Designing a minibinder for sporulation initiation phosphotransferase F

The target is bacterial sporulation initiation phosphotransferase F: MDAKDHNNPELFTASDVARFCQVDLKTIHNWADKGEIRHFRTPGRHLRFRRLDVLDFLRKYGYPIPEVLRLGKPKVVAVDEDANVLAALRRVLTRRFELTTFQDSFDALVAVGNLQPDAIILDVKTSGLDGLRLLERLKSIEATAHIRSIVYSGHEDMRKPALEAGAYDFILKGEVSELRDSLERLMGLDRT

The starting binder is: MPKEYEGKSLEELKEIAREYLEKVSGLITGFIKRYLEENIKESDDPDLVAYLARQLRKHYEASQ

A model of the two together, with the target as the first chain:
Amino acid sequence: MDAKDHNNPELFTASDVARFCQVDLKTIHNWADKGEIRHFRTPGRHLRFRRLDVLDFLRKYGYPIPEVLRLGKPKVVAVDEDANVLAALRRVLTRRFELTTFQDSFDALVAVGNLQPDAIILDVKTSGLDGLRLLERLKSIEATAHIRSIVYSGHEDMRKPALEAGAYDFILKGEVSELRDSLERLMGLDRT
Amino acid sequence: MPKEYEGKSLEELKEIAREYLEKVSGLITGFIKRYLEENIKESDDPDLVAYLARQLRKHYEASQ
């Protein structure tokens, strides 16, 4: 388990989440046991919560978002065979995000295991790999279920299948500011 | 279709892809390996399987 430094933690304890929600620790344990918030347990059986899972819970139930969930630059992988698309994403996203780009979806797939990104941006009709099947697999496997996905595609007919496969959002290519805004909302970096 | 794989049946291509997947299994995570196994197994598209075989070979050779 590899946590970032104290100023930008990747993992939170039940005590942290109890403080964010202003409830007792027992309430957090009950919520975790009921599946209300995604978690895992250490070998010592202590609850751990990933940053984006905590953020999702707080937003779903209307809790304020503490500043600690907004620190640092989230890691993002973007995959698109078009180098011009990737260049546009770099120009727009690298102020707020640690962006790694790939033109080949196979290279990106291999890299995901080592990079452990917070999010992946992909086109579902890239060469070689079935992007919708990839999304479904990432969601079904405990080791990668925390990776969120945004589909950035020129094919509007793929919107519904992408969302059904578990994508956080679908953005039509050319709408790069909408993609940035969606990613910022996903990461809790939006202005509210 | 890569030139080195022209004329091969879908099943021959699947065998090649699985062979290289095993050769790179120590270089990739288990969930990636399982994802690729399922894509190879379930595919009816020889061009996809040949692409996977080529990419897996490329990664194996780069690791040597």

Every structure and binding outcome here comes from prediction, and none has been measured.

The binder's Y51, on helix 3, hydrogen-bonds to target D104 and rests against G128. Should the Y51F variant bind worse than the starting design? Yes, it is predicted to, and the edit is dropped. The model cannot place this variant reliably, so its contacts are unknown, though the missing hydroxyl is a plausible cause.

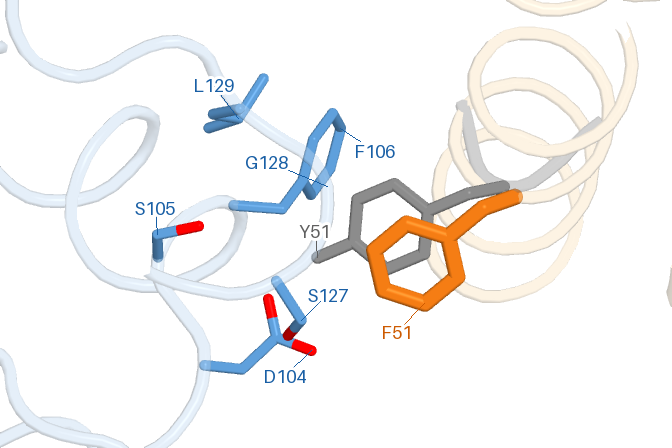
Y51F laid onto the earlier pose near target D104, F106 and G128, with the old side chain gray, the new one orange and target residues blue. These views use one predicted model apiece and draw its polar contacts as dashes; only those that persist from model to model count as bonds in the text.

Does Q55W affect binding, given that the binder's Q55, also on helix 3, hydrogen-bonds to target D104 and lies against F106? It seems to: predicted binding weakens, and Q55 stays. Again no trustworthy pose emerges. Tryptophan may be a bulky, poor substitute for the amide.

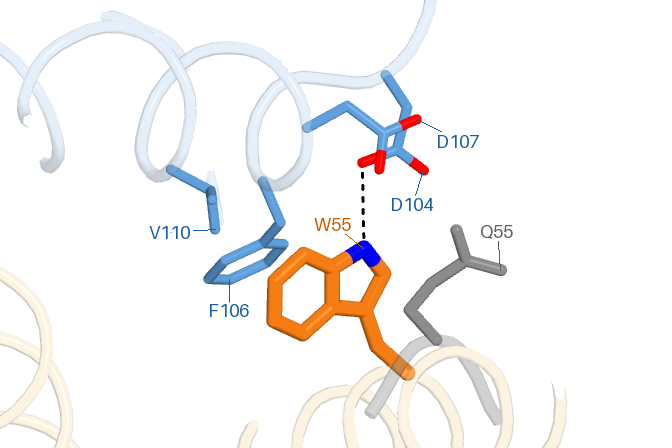
Q55W with target D104, F106, D107 and V110.

On helix 2, the binder's N39 only grazes target R133. Does N39I raise predicted binding? It does, and this variant becomes the best design so far. The isoleucine brushes target L129, while the binder's Y51 gains packing against D104. A nonpolar side chain may suit the neighboring leucine, but so light a contact hardly explains the gain.

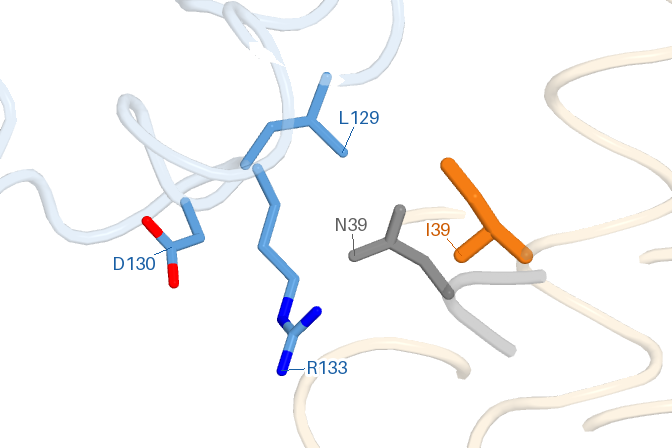
N39I with target L129, D130 and R133.

The binder's I32, on helix 2, packs against target L109. Should the I32Y variant bind worse than the best design so far? Yes, the prediction is worse, so I32 stays. The binder adopts a different pose, with the tyrosine hydrogen-bonding to the backbone of target V110 and touching G113 and N114. The ring probably cannot fit where isoleucine met L109.

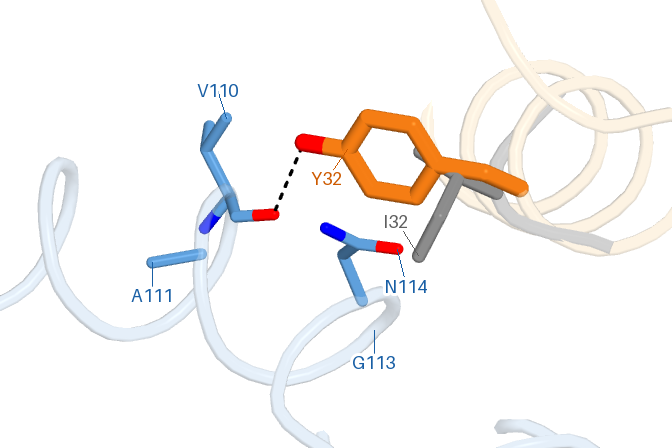
I32Y with target V110, G113 and N114, the old binder laid onto the new pose.

The binder's loop residue T29 sits against target G113, and its K58, on helix 3, has no lasting target contact. Do T29A and K58R together affect binding? They seem to: predicted binding improves, and both are carried forward. The alanine only skims G113, while the arginine forms a salt bridge with target D107. That charge pair is an appealing explanation, but neither edit is tested alone.

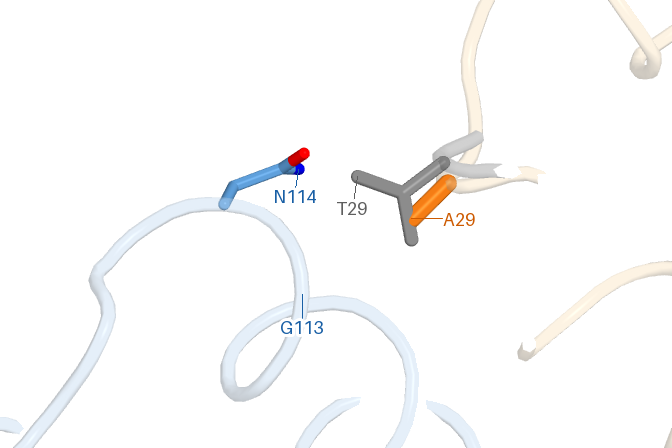
T29A with target G113 and N114.

The binder's Q55 contacts target D104 and F106, and H59, a turn along helix 3, packs on F106 and V110 and hydrogen-bonds to D107. Does combining Q55W with H59V raise predicted binding? It doesn't; it lowers it, and both are discarded. The tryptophan takes over the histidine's partners but gives up D104, and the valine makes no steady contact. Despite some new packing elsewhere, the binder's Y51 and L56 lose contacts with target F106, and its I28 leaves V110. One large ring apparently cannot replace both original side chains.

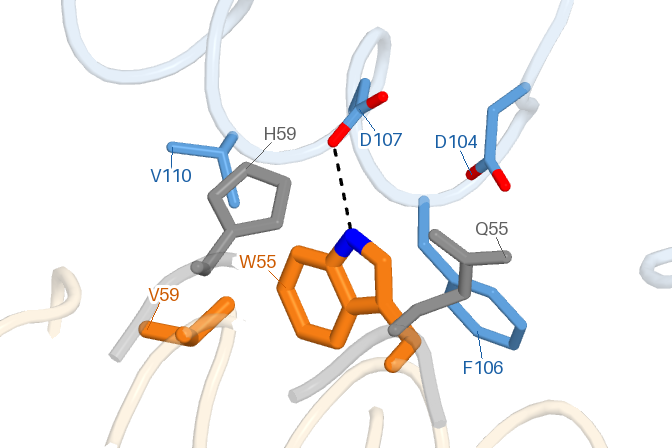
Q55W and H59V with target D104, F106, D107 and V110.

The binder's Y51 now hydrogen-bonds to target D104 and the F106 backbone, and packs against both residues and G128. Should Y51F bind worse in this setting? Yes, far worse by prediction, so tyrosine stays. Phenylalanine still touches F106 and G128 but loses the hydrogen bonds. Since only the hydroxyl is removed, it very likely helps anchor the binder here.

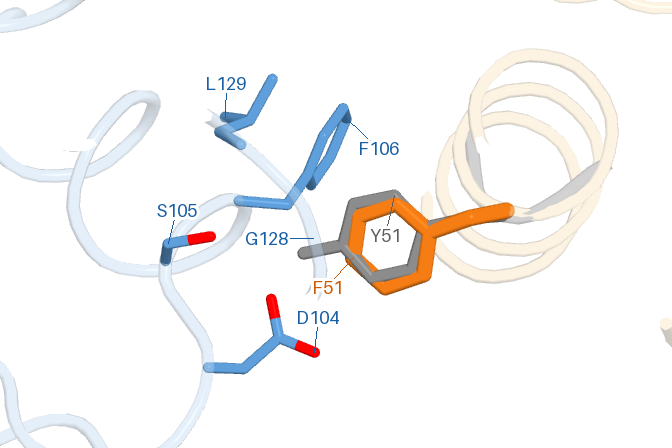
Y51F with target D104, S105, F106 and G128.

Does L56W, which enlarges a binder leucine on helix 3 that lies against target F106, affect binding? It seems to: predicted binding weakens sharply, and the edit is dropped. Tryptophan still meets F106, but the binder's I28, F31 and L36 lose their packing on target V110, G113 and F106, respectively. The extra bulk may wedge the surfaces apart.

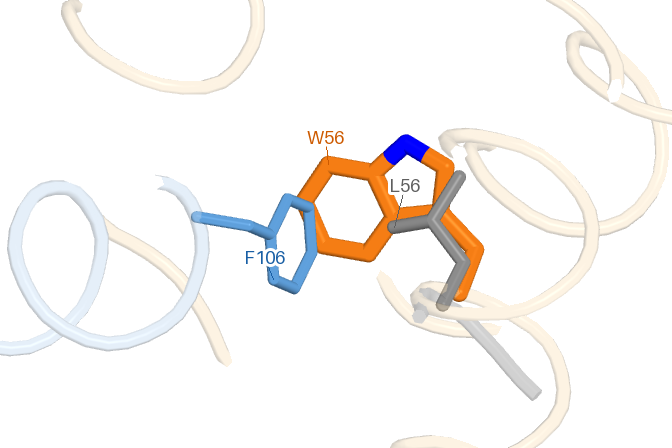
L56W with target F106.

The binder's Y35, on helix 2, packs against target L109 and R137. Does Y35W raise predicted binding? It doesn't; binding is flat, and Y35 is kept. Tryptophan holds the same partners and also reaches target R133 and L134. This site appears to accept either aromatic ring, and wider contact need not bring a benefit.

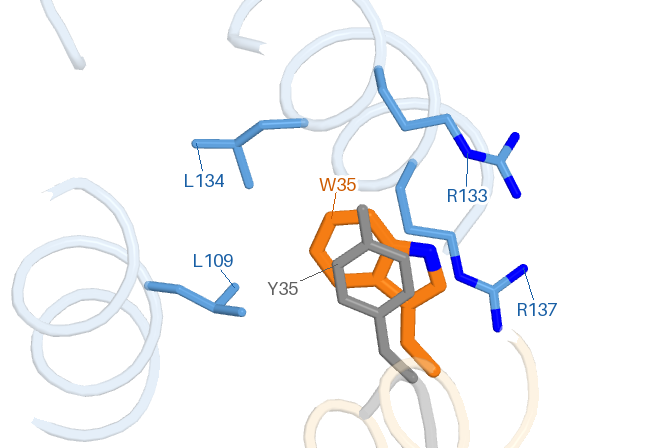
Y35W with target L109, R133, L134 and R137.

Should L56R, replacing the binder leucine that touches target F106, bind worse than the best design so far? Yes, it is predicted to be far worse and is set aside. The pose changes, and the arginine finds no stable partner on the target. A long, charged side chain is probably hard to accommodate beside that nonpolar ring.

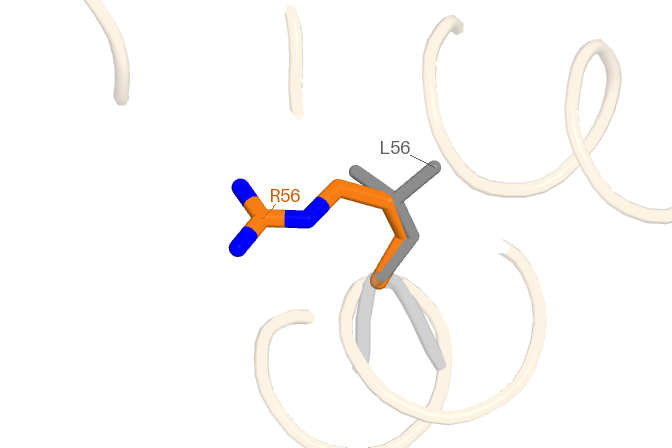
L56R, with the old binder laid onto the new pose and no target residue close enough to draw.

On helix 3, the binder's L48 grazes target G128, while Y51 hydrogen-bonds to D104 and the F106 backbone. Do L48F and Y51H together affect binding? They seem to: predicted binding weakens greatly, and neither is kept. There is no reliable pose to inspect. Histidine may be too short to reproduce tyrosine's bonds, though this pairing cannot assign the blame.

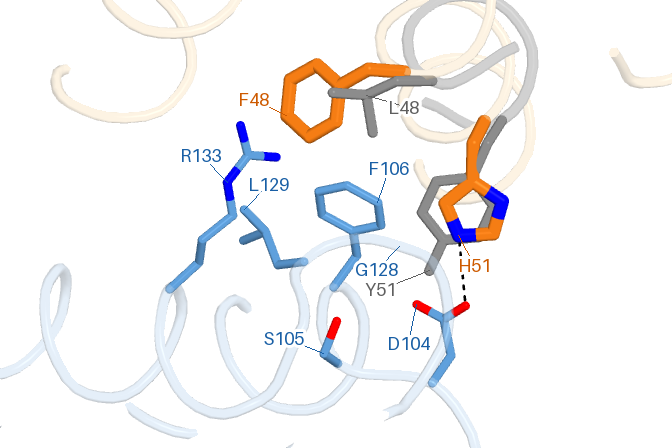
Y51H and L48F with target D104, F106, G128 and L129.

The binder's L27, on helix 1, has no steady target contact, and its L48 just reaches target G128. Does L27M with L48F raise predicted binding? It doesn't; binding is about level, so both leucines remain. Methionine brushes target N114 and phenylalanine packs on L129, but the binder's Y51 loses its F106 contacts and its Q55 loses the bond to D104. Gains and losses may cancel. The result also points to Y51H as the likelier problem in the previous variant.

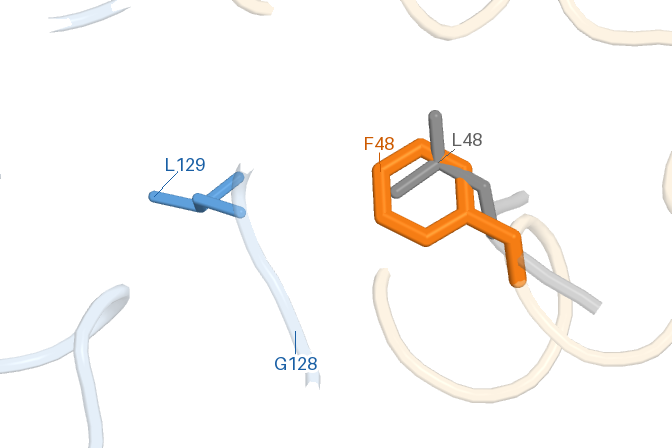
L48F with target G128 and L129.

The binder's F31, on helix 2, lies against target G113, I141, A143 and T144. Should the F31W variant bind worse than the best design so far? No, it should bind better, according to the model, and it is carried forward. Tryptophan keeps I141 and T144 and exchanges the other partners for target L109, V112 and L138, probably filling this hydrophobic patch more fully. The binder also gains hydrogen bonds from Y35 to the target's L134 backbone and from Y51 to S105, plus a salt bridge from E42 to R133. These seem to outweigh the binder's L36 and L52 leaving target F106 and its H59 losing the bond to D107.

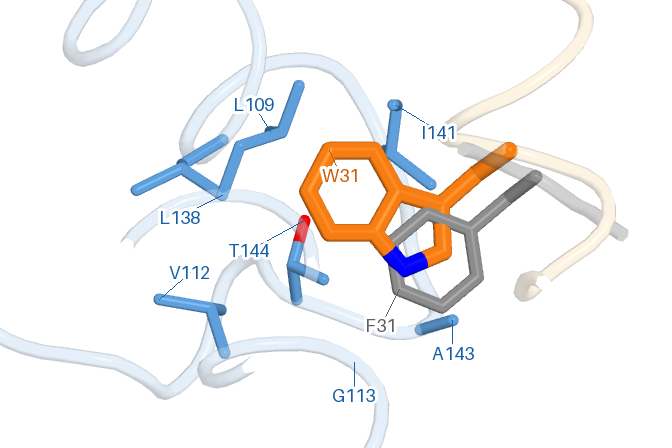
F31W with target L109, V112, L138, I141 and T144.

Does L56A, which shortens the binder leucine resting on target F106, affect predicted binding? It doesn't appear to, and L56 is retained. Alanine hardly reaches F106, but the binder's L36 and L52 regain contact with that ring, perhaps compensating, and L36 also meets target L129. Alongside the tryptophan and arginine results, this suggests that position 56 tolerates shrinking much better than growing.

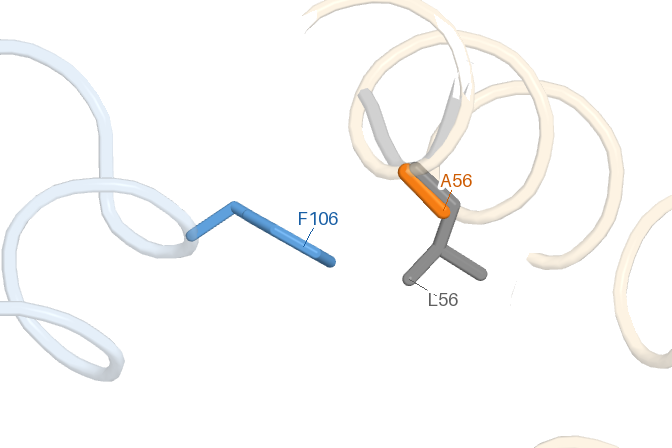
L56A with target F106.

The binder's E42, on helix 2, forms a salt bridge with target R133, and its L48 lightly touches G128. Does E42Y with L48N raise predicted binding? It doesn't; it lowers it, and both are rejected. Neither new side chain holds a target contact, and the binder's Y51 loses its bond to target S105. The lost charge pair may matter, but the edits' effects cannot be separated.

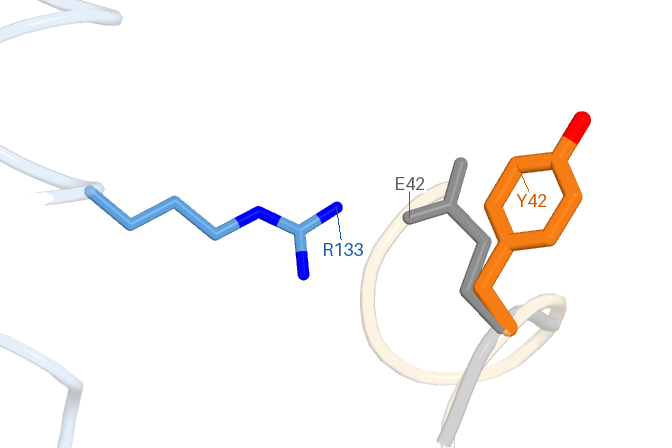
E42Y with target R133.

The binder's Y51 hydrogen-bonds to target D104, S105 and the F106 backbone, and its Q55 contacts D104 and F106. Should the variant with Y51K and Q55Y bind worse than the best design so far? Yes, the prediction is far worse, and neither edit is kept. Lysine only grazes target F106 and S127. The new tyrosine packs on F106, D107 and V110 and hydrogen-bonds to D107, while the binder's R58 loses its salt bridge there and its L56 and H59 leave F106. Losing the bonds to D104 probably contributes, and fresh packing elsewhere does not make up the difference.

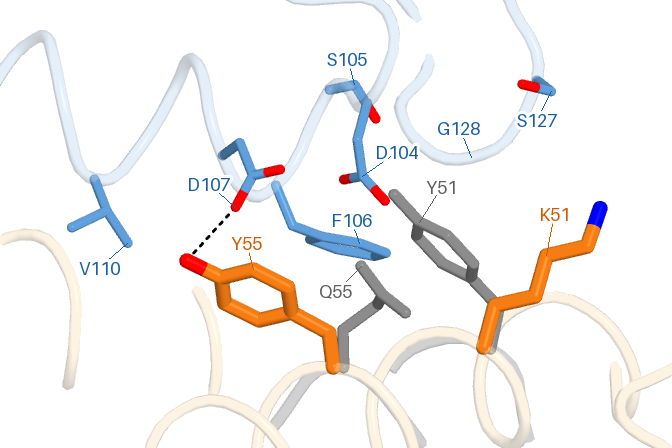
Y51K and Q55Y with target D104, S105, F106 and D107.

The best design overall carries T29A, F31W, N39I and K58R, has a confidently modelled interface, and is predicted to bind far better than the start: MPKEYEGKSLEELKEIAREYLEKVSGLIAGWIKRYLEEIIKESDDPDLVAYLARQLRRHYEASQ

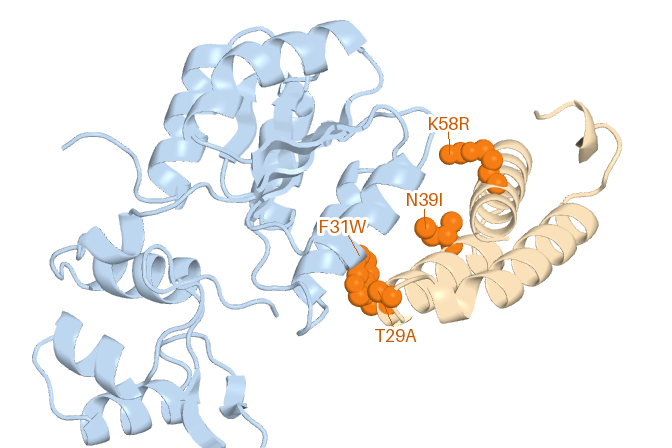
The final complex, with the target pale blue, the binder pale orange and side chains that differ from the start as orange spheres.

What does this target want from a binder? The predictions favor a hydrophobic face on helix 2: tryptophan at 31 for the target patch of L109, V112, L138 and I141, aliphatic I32 and L36 against target L109, and tyrosine or tryptophan at 35 beside target L134 and R137. Isoleucine is preferred to asparagine at 39. On helix 3 they strongly favor tyrosine at 51, bonding to target D104, S105 and the F106 backbone, with the binder's Q55, H59 and a leucine or alanine at 56 around the F106 ring. Complementary charges complete the modelled interface, with the binder's E38 and E42 facing target R133, E38 also reaching R137, and R58 facing D107, although their separate contributions are untested.

The predictions argue against removing the hydroxyl at binder position 51, placing tyrosine at 32, or putting tryptophan or arginine at 56. Every variant with a large aromatic at 55 also fares worse in the models, so added bulk is favored only where the target appears to have room for it.